# Nanobody design against a Bryopsida dynein light chain

The target was dynein light chain from Bryopsida: MLDPSPSLLSRRAKLKEPSKAAEEQTLIGETDMPHLMQSHALRVASEALDSHNVTDCKEIACYIKKQFDKTYGAGWQCVTGVGFGSYITHSSGSFIHFCIGRLAVMLFKAAT

The starting nanobody, numbered sequentially along its chain: EVQLVESGGGLVQAGGSLRLSCVASGITLSDHDLAWYRQPPGNERDWVATIGDEGTVYADSVKGRFTVSRDNAKNTLYLQMNSLEPEDTATYYCWDLDDDIWGQGTLVTVSS

Here is the predicted structure of the unmutated complex.
């Protein structure tokens, strides 16, 4: 049983608003996610950036992947960085690529 | 404090239908993102569906058969399960994503 984070989770639940990441330029690129998932991906990425230095790409990717595993079941993968090429196969409705400032985020569930 | 109580589980024949309820106290359900999870006997928990302000997302294994809804007047989340299969046998939990609170679960058994 996970122990809930008391004050931070309560504050995030009440504020379901853009955070400091919304003050940076946010650009959604390619996605086939439903709108609920897209909004959740941006929120989780904002949370990751609020709790990590922007240069901590691995930690940010880990945070985002783990939140999506918790919310939508296991099997999520996340890549973050400034510049990268990718060629991947993903499950339908389970892909988003977006940027917050200079940081690119690719989040997907691998095809089975 | 915040509590979620599931009910409506039971024994049902394959092909049948069942509606589960999750009654919340300590929160207003319409202000939160909610999810249904299930744990088959002896296995890991599986995500079933997530509902928020922008819509509902379903796991592929239940899409088209299960429907999530809310009754704000009763502060209750519902899971309508149709065309049940033996593989749907599990303890079903509702989960408040914003507060990270789980219900105690309700057992659904689908017989051949």
């Amino acid at each position: 049983m996970l122990d809930p984070s008391p004050s931070l989770l309560s504050r995030r639940a009440k504020l379901k608003e853009p955070s400091k990441a919304a003050e940076e330029q946010t650009l959604i690129g390619e996605t086939d996610m439903p709108h609920l998932m897209q909004s959740h991906a941006l929120r989780v990425a904002s949370e990751a950036l609020d709790s990590h230095n922007v240069t901590d790409c691995k930690e940010i990717a880990c945070y985002i992947k783990k939140q999506f595993d918790k919310t939508y079941g296991a099997g999520w993968q996340c890549v973050t960085g400034v510049g990268f090429g990718s060629y991947i196969t993903h499950s339908s409705g389970s892909f988003i690529h977006f940027c917050i400032g200079r940081l690119a985020v690719m989040l997907f569930k691998a095809a089975t | 404090e915040v509590q979620l109580v599931e009910s409506g589980g039971g024994l049902v024949q394959a092909g049948g239908s069942l509606r589960l309820s999750c009654v919340a106290s300590g929160i207003t359900l319409s202000d939160h993102d909610l999810a249904w999870y299930r744990q088959p006997p002896g296995n890991e928990r599986d995500w079933v569906a997530t509902i928020g302000d922008e819509g509902t997302v379903y796991a592929d294994s239940v899409k088209g058969r299960f429907t999530v809804s809310r009754d704000n007047a009763k502060n209750t989340l519902y899971l309508q399960m149709n065309s049940l299969e033996p593989e749907d046998t599990a303890t079903y939990y509702c989960w408040d994503l914003d507060d990270d609170i789980w219900g105690q679960g309700t057992l659904v058994t689908v017989s051949s």

All structures and outcomes here were computed by a prediction model, and no binding was measured.

## Design 1: D31W/I51F/D100L

Were the binder to take on D31W/I51F/D100L, the predicted result would be a large loss of binding. No reliable pose emerged. In the binder, Asp31 (CDR1) had made no stable contact and Ile51 (CDR2) had only grazed target Leu36, but Asp100 (CDR3) had formed a salt bridge with target Lys70. Leucine cannot pair with a charge, which made D100L a suspect. The starting sequence remained the template, the best design so far.

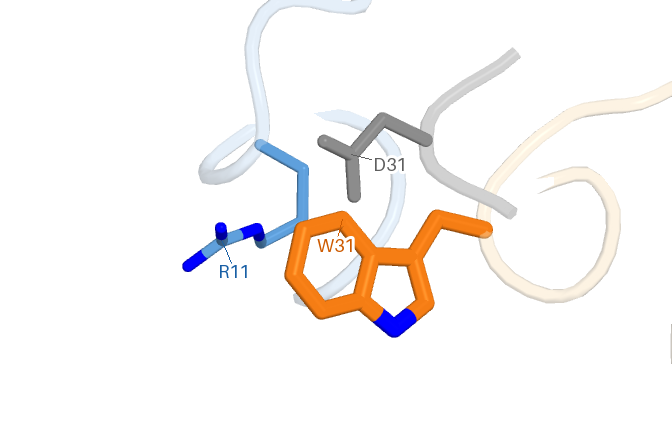
D31W near target Arg11, with the old side chain gray, the new one orange and target residues blue. In every panel, a dashed line is a polar contact in that particular model; the text goes by what most predictions agree on, which may be fewer bonds.

## Design 2: G55R

G55R was predicted to weaken binding greatly. Gly55 in CDR2 had brushed target Leu36, and with arginine there the model could not place the binder confidently. Glycine has no side chain and permits unusual backbone angles, so crowding or loop strain were plausible causes.

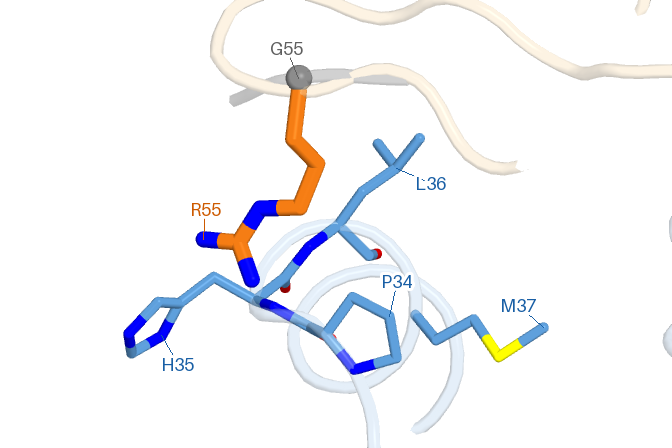
G55R laid onto the template's pose, with target Pro34, His35, Leu36 and Met37.

## Design 3: G52W/E54Y/D100S

Grafting G52W/E54Y/D100S onto the template greatly loosened its predicted grip and left the pose uncertain. In CDR2, Gly52 had skimmed target Leu36, while Glu54 had rested against it and hydrogen-bonded to target Ser39. The new aromatic rings may have crowded this helix, and serine also gave up the charge that paired with target Lys70.

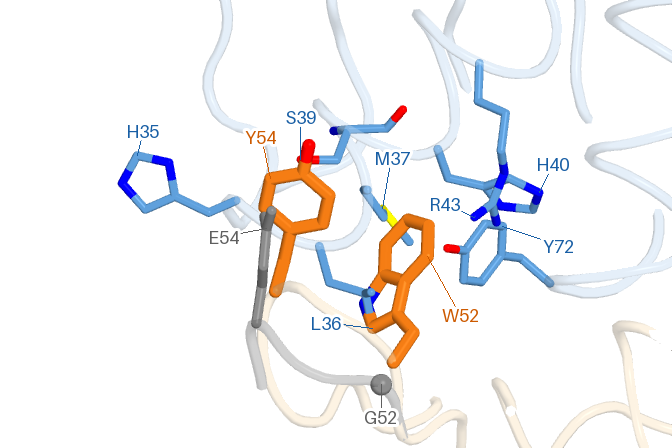
E54Y and G52W laid onto the template's pose, with target residues including Leu36, Ser39 and Arg43.

## Design 4: H32D/D33Q/T50N

H32D/D33Q/T50N probably left the binder holding the target less tightly, according to the model. No dependable pose was found. Binder His32 had lacked a steady partner, Asp33 (CDR1) had paired with target Arg43, and Thr50 (CDR2) had lain against target Tyr72. Glutamine removed the charge, and asparagine is a more polar neighbor for an aromatic ring, but their effects could not be separated.

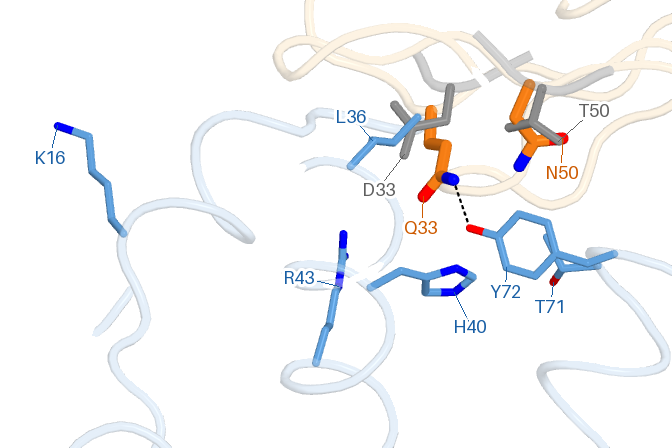
D33Q and T50N, with target residues including His40, Arg43 and Tyr72.

## Design 5: D98W/D100T

In terms of predicted binding, D98W/D100T was a large step backward from the template, with no trustworthy pose. Asp98 in CDR3 had made no lasting contact, whereas Asp100 had paired with target Lys70. Either the loss of that salt bridge or the tryptophan's bulk could have been responsible.

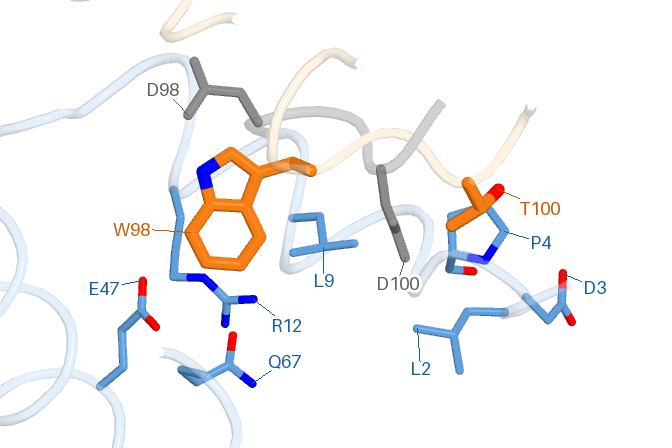
D98W and D100T laid onto the template's pose, with target residues including Leu9, Arg12 and Gln67.

## Design 6: V57E

With V57E, the expected result was a large loss of binding. Val57 in CDR2 had nestled against target Pro34, Leu36 and Met37, and glutamate gave no convincing pose. That nonpolar patch, where a loop meets a helix, likely offered nothing to repay the cost of burying a charge.

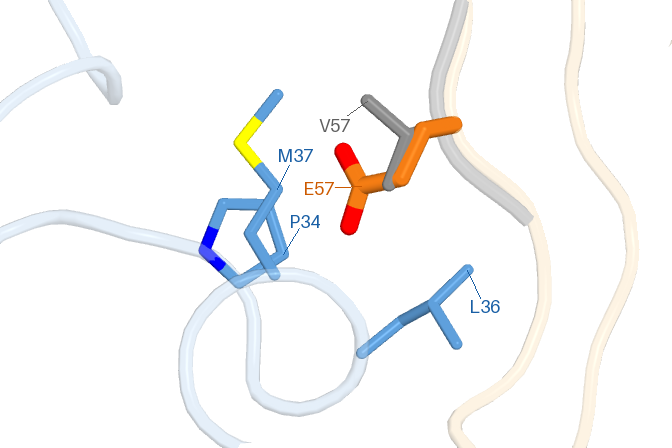
V57E laid onto the template's pose, with target Pro34, Leu36 and Met37.

## Design 7: D33E/E54Y/G55H

D33E/E54Y/G55H sharply weakened predicted binding, and the pose was unresolved. Glutamate kept the charge with which binder Asp33 had engaged target Arg43, though on a longer arm. The other changes replaced Glu54, the partner of target Ser39, and Gly55 with rings, perhaps too much bulk beside target Leu36.

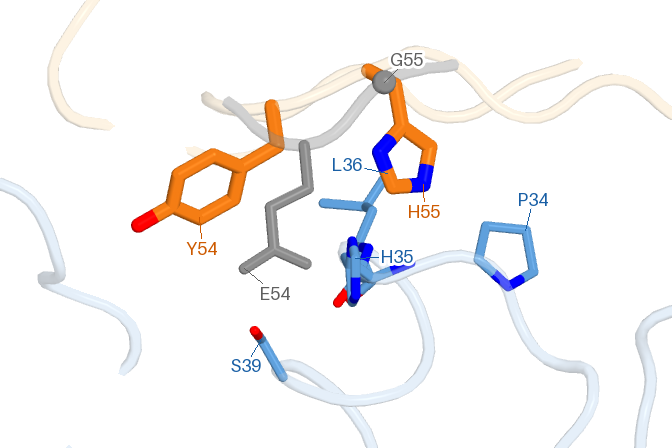
E54Y and G55H, with target Pro34, His35, Leu36 and Ser39.

## Design 8: T50Y/L97I/D100G

Adding T50Y/L97I/D100G to the template loosened its modelled grip severely, leaving no credible pose. Binder Thr50 had contacted target Tyr72, and Leu97 (CDR3) had contacted target Thr71. Isoleucine was a conservative swap, so an oversized tyrosine or the loss of Asp100's bridge to target Lys70 seemed likelier causes.

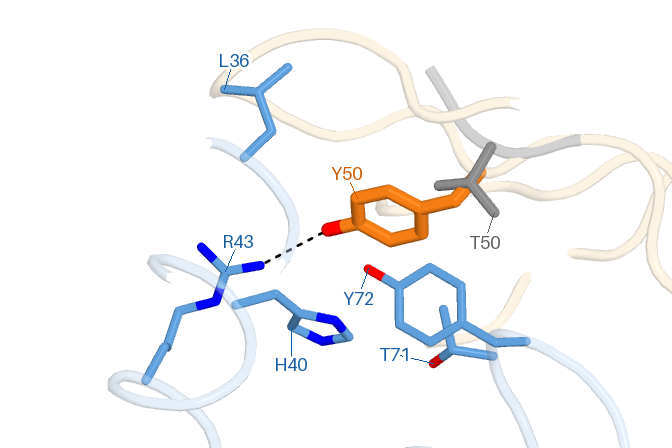
T50Y, with target residues including Leu36, Thr71 and Tyr72.

## Design 9: T50V

T50V probably left the binder holding the target far more tightly, by the model's estimate. Valine has threonine's shape with a methyl in place of the hydroxyl. It still lay against target Tyr72, presumably as a better nonpolar match for the ring.

The binder's framework Trp47 moved its backbone hydrogen bond from target Thr71 to Tyr72, and Asp98 gained a salt bridge with target Arg43. Val57 lost its packing against target Met37, as did Leu97 against target Thr71. This design became the template.

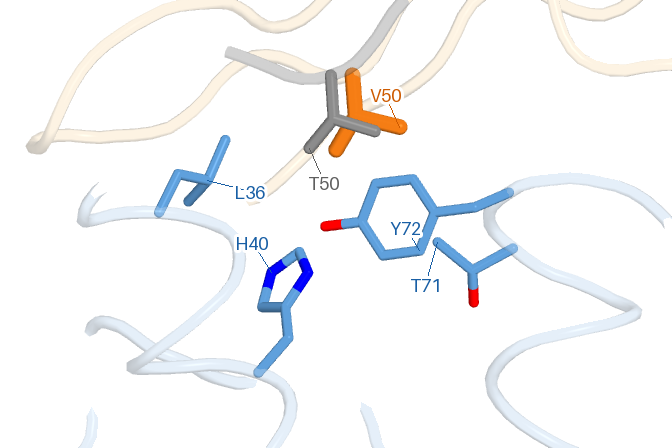
T50V, with target Leu36, His40, Thr71 and Tyr72.

## Design 10: D33H/W95S/L97I

For predicted binding, D33H/W95S/L97I was an improvement over the template. Binder Asp33 had hydrogen-bonded to target His40 and paired with Arg43, whereas histidine only grazed Arg43. Trp95 (CDR3) had leaned on target Lys70 and Thr71, but serine made no stable contact. Ile97 touched Thr71 lightly, much as leucine had.

The pose shifted, and binder Glu54 picked up the salt bridge to Arg43 while Asp98 lost it. Framework Tyr37 gained a hydrogen bond to the target's Thr71 backbone, and Val57 regained target Met37. The gain may have come from this reseating, though no single change could be credited. All three were carried forward.

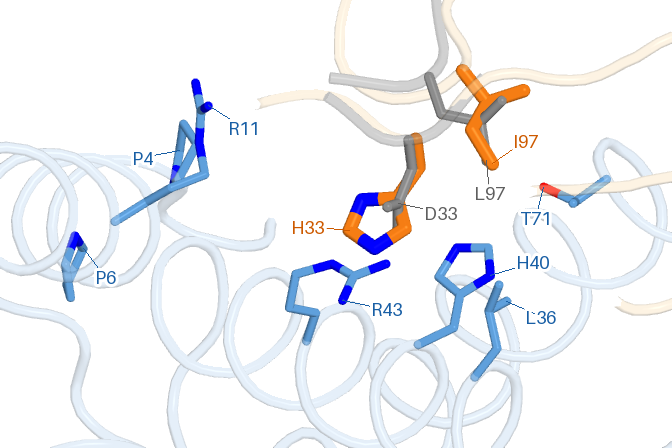
D33H and L97I, with target residues including His40, Arg43 and Thr71.

## Design 11: V50F/E54G/G55Y

Were the template to take on V50F/E54G/G55Y, a large loss of binding would be expected. The model settled on no clear pose. Binder Val50 had fitted against target Leu36 and Tyr72, where phenylalanine may have been too large. Glycine erased Glu54's packing and its bridge to target Arg43, and tyrosine added bulk at position 55.

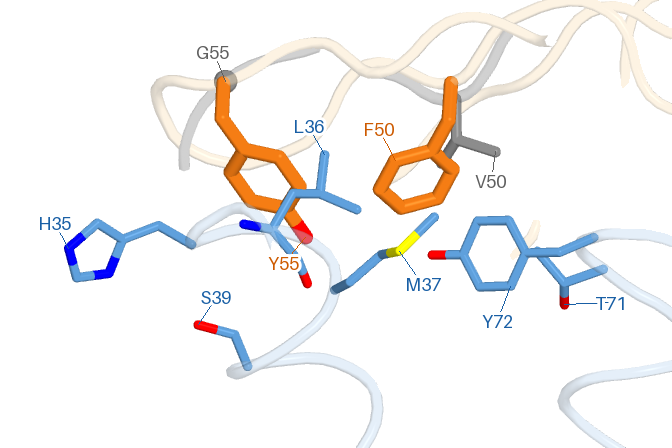
V50F and G55Y laid onto the template's pose, with target residues including Leu36, Met37 and Tyr72.

## Design 12: H33D/V50T/E54D

H33D/V50T/E54D weakened predicted binding greatly. In a shifted pose, binder Asp33 formed salt bridges with target Arg12 and Arg43. However, Thr50 kept target Leu36 but lost Tyr72, and Trp47 lost its hydrogen bond to the Tyr72 backbone. The shorter Asp54 touched Leu36 and hydrogen-bonded to target Ser39 without pairing with Arg43. The new salt bridges apparently could not offset these losses.

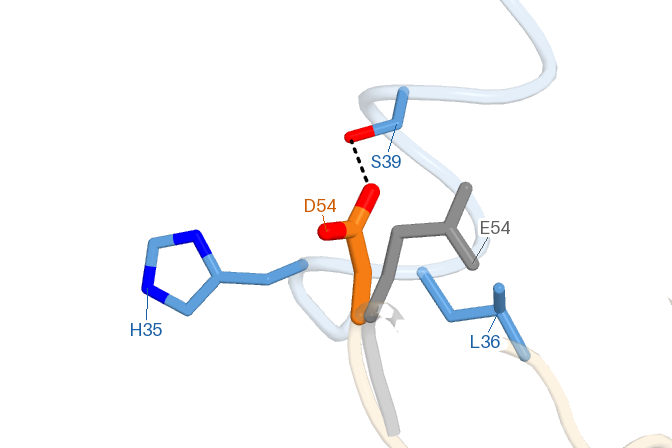
E54D, with the old binder laid onto the new pose, beside target His35, Leu36 and Ser39.

## Design 13: L29I/I101Q

Grafting L29I/I101Q onto the template improved its predicted grip. Neither position 29 (CDR1) nor position 101 (CDR3) touched the target steadily before or after, so the contacts did not explain the gain. Both changes joined the template.

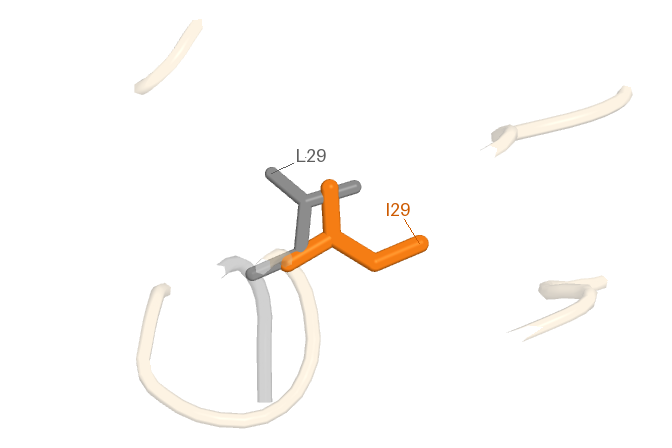
L29I, with no target residue close enough to be drawn.

## Design 14: G52S/E54S

G52S/E54S probably left the binder attached less tightly, the prediction suggested. Binder Ser52 pressed on target Leu36, which glycine had only skimmed, and Ser54 lay against target His35 and Leu36. Binder His33 gained packing against target Leu36 and His40 and a hydrogen bond to Ser39. Yet Glu54's bridge to target Arg43 and Val57's contact with Leu36 were gone, and these may have mattered more.

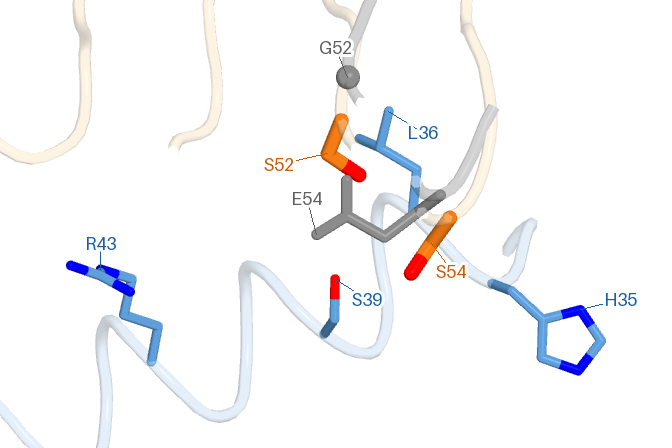
E54S and G52S, with target His35, Leu36, Ser39 and Arg43.

## Design 15: E54T/D100T

In computed binding, E54T/D100T was a large step backward from the template. Binder Thr54 only brushed target His35, Leu36 and Ser39, with no bridge to Arg43. Thr100 hydrogen-bonded to target Lys70 where aspartate had formed a salt bridge. Neutral hydroxyls seemed poor substitutes for acids facing these positive charges.

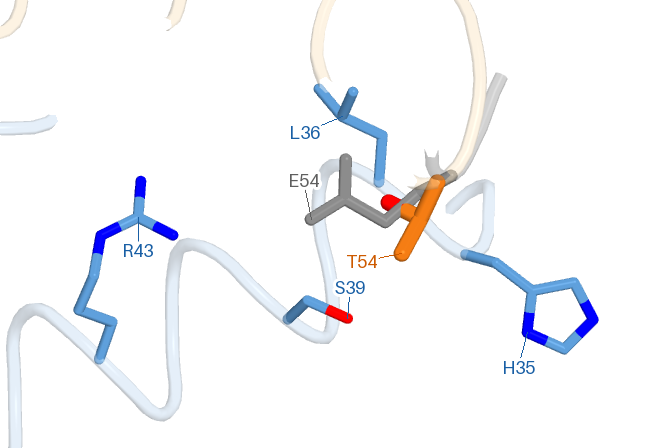
E54T, with target His35, Leu36, Ser39 and Arg43.

## Design 16: G55R

With G55R on the current template, the predicted result was a large loss of binding. Binder Gly55 had still sat at the edge of target Leu36, and arginine again gave no reliable pose. Every larger residue tried here accompanied a loss, consistent with a need for glycine's small size or flexibility.

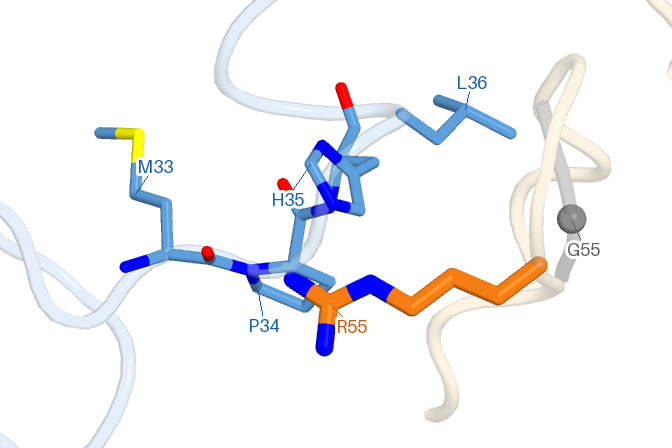
G55R laid onto the template's pose, with target Met33, Pro34, His35 and Leu36.

## Design 17: V50Q/E54Q

V50Q/E54Q greatly weakened modelled binding and left the binder's placement uncertain. One glutamine put a polar amide where Val50 had met target Leu36 and Tyr72. The other kept Glu54's length but lacked the charge to pair with target Arg43. Either could have caused the loss.

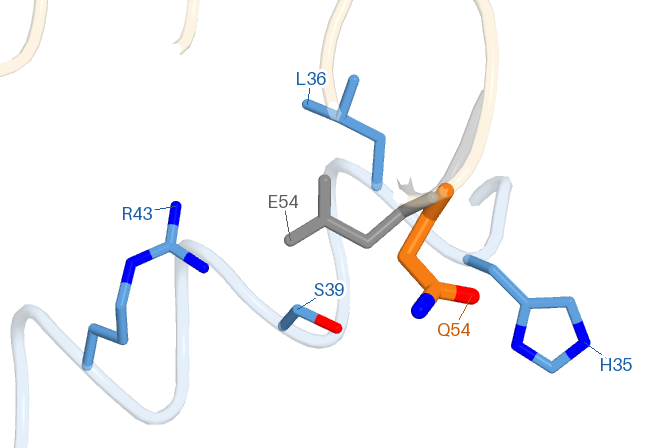
E54Q laid onto the template's pose, with target His35, Leu36, Ser39 and Arg43.

## What this target wants from a binder

The best was design 13, which carried L29I/D33H/T50V/W95S/L97I/I101Q. It had a confidently modelled interface and was predicted to bind far better than the start.

Its sequence was: EVQLVESGGGLVQAGGSLRLSCVASGITISDHHLAWYRQPPGNERDWVAVIGDEGTVYADSVKGRFTVSRDNAKNTLYLQMNSLEPEDTATYYCSDIDDDQWGQGTLVTVSS

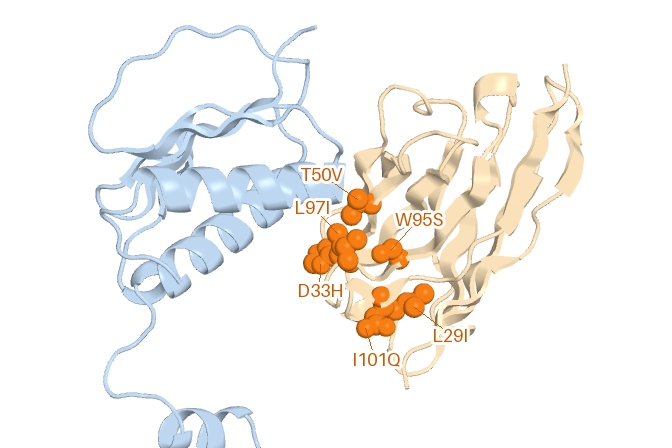
The final complex, with the target pale blue, the binder pale orange and side chains that differ from the start as orange spheres.

The predictions favored compact nonpolar side chains in CDR2: Val50 against target Leu36 and Tyr72, and Val57 against target Pro34, Leu36 and Met37. Single changes supported both choices. In the binder's framework, Tyr37 and Trp47 hydrogen-bonded to the target backbone at Thr71 and Tyr72 respectively, and Trp47 also lay against Tyr72, though neither binder position was varied.

The predictions also favored acids facing the target's positive charges, with Glu54 at Arg43 and Asp100 at Lys70. Every design replacing either fared worse, although always alongside other changes. Asp33's salt bridge and Trp95's packing, by contrast, could be given up when the binder reseated.

The things to avoid, on these predictions, were a charge at binder position 57, replacing Gly55 with a large residue, and probably polar or aromatic side chains at position 50. Extra contacts elsewhere did not make up for disturbing this core.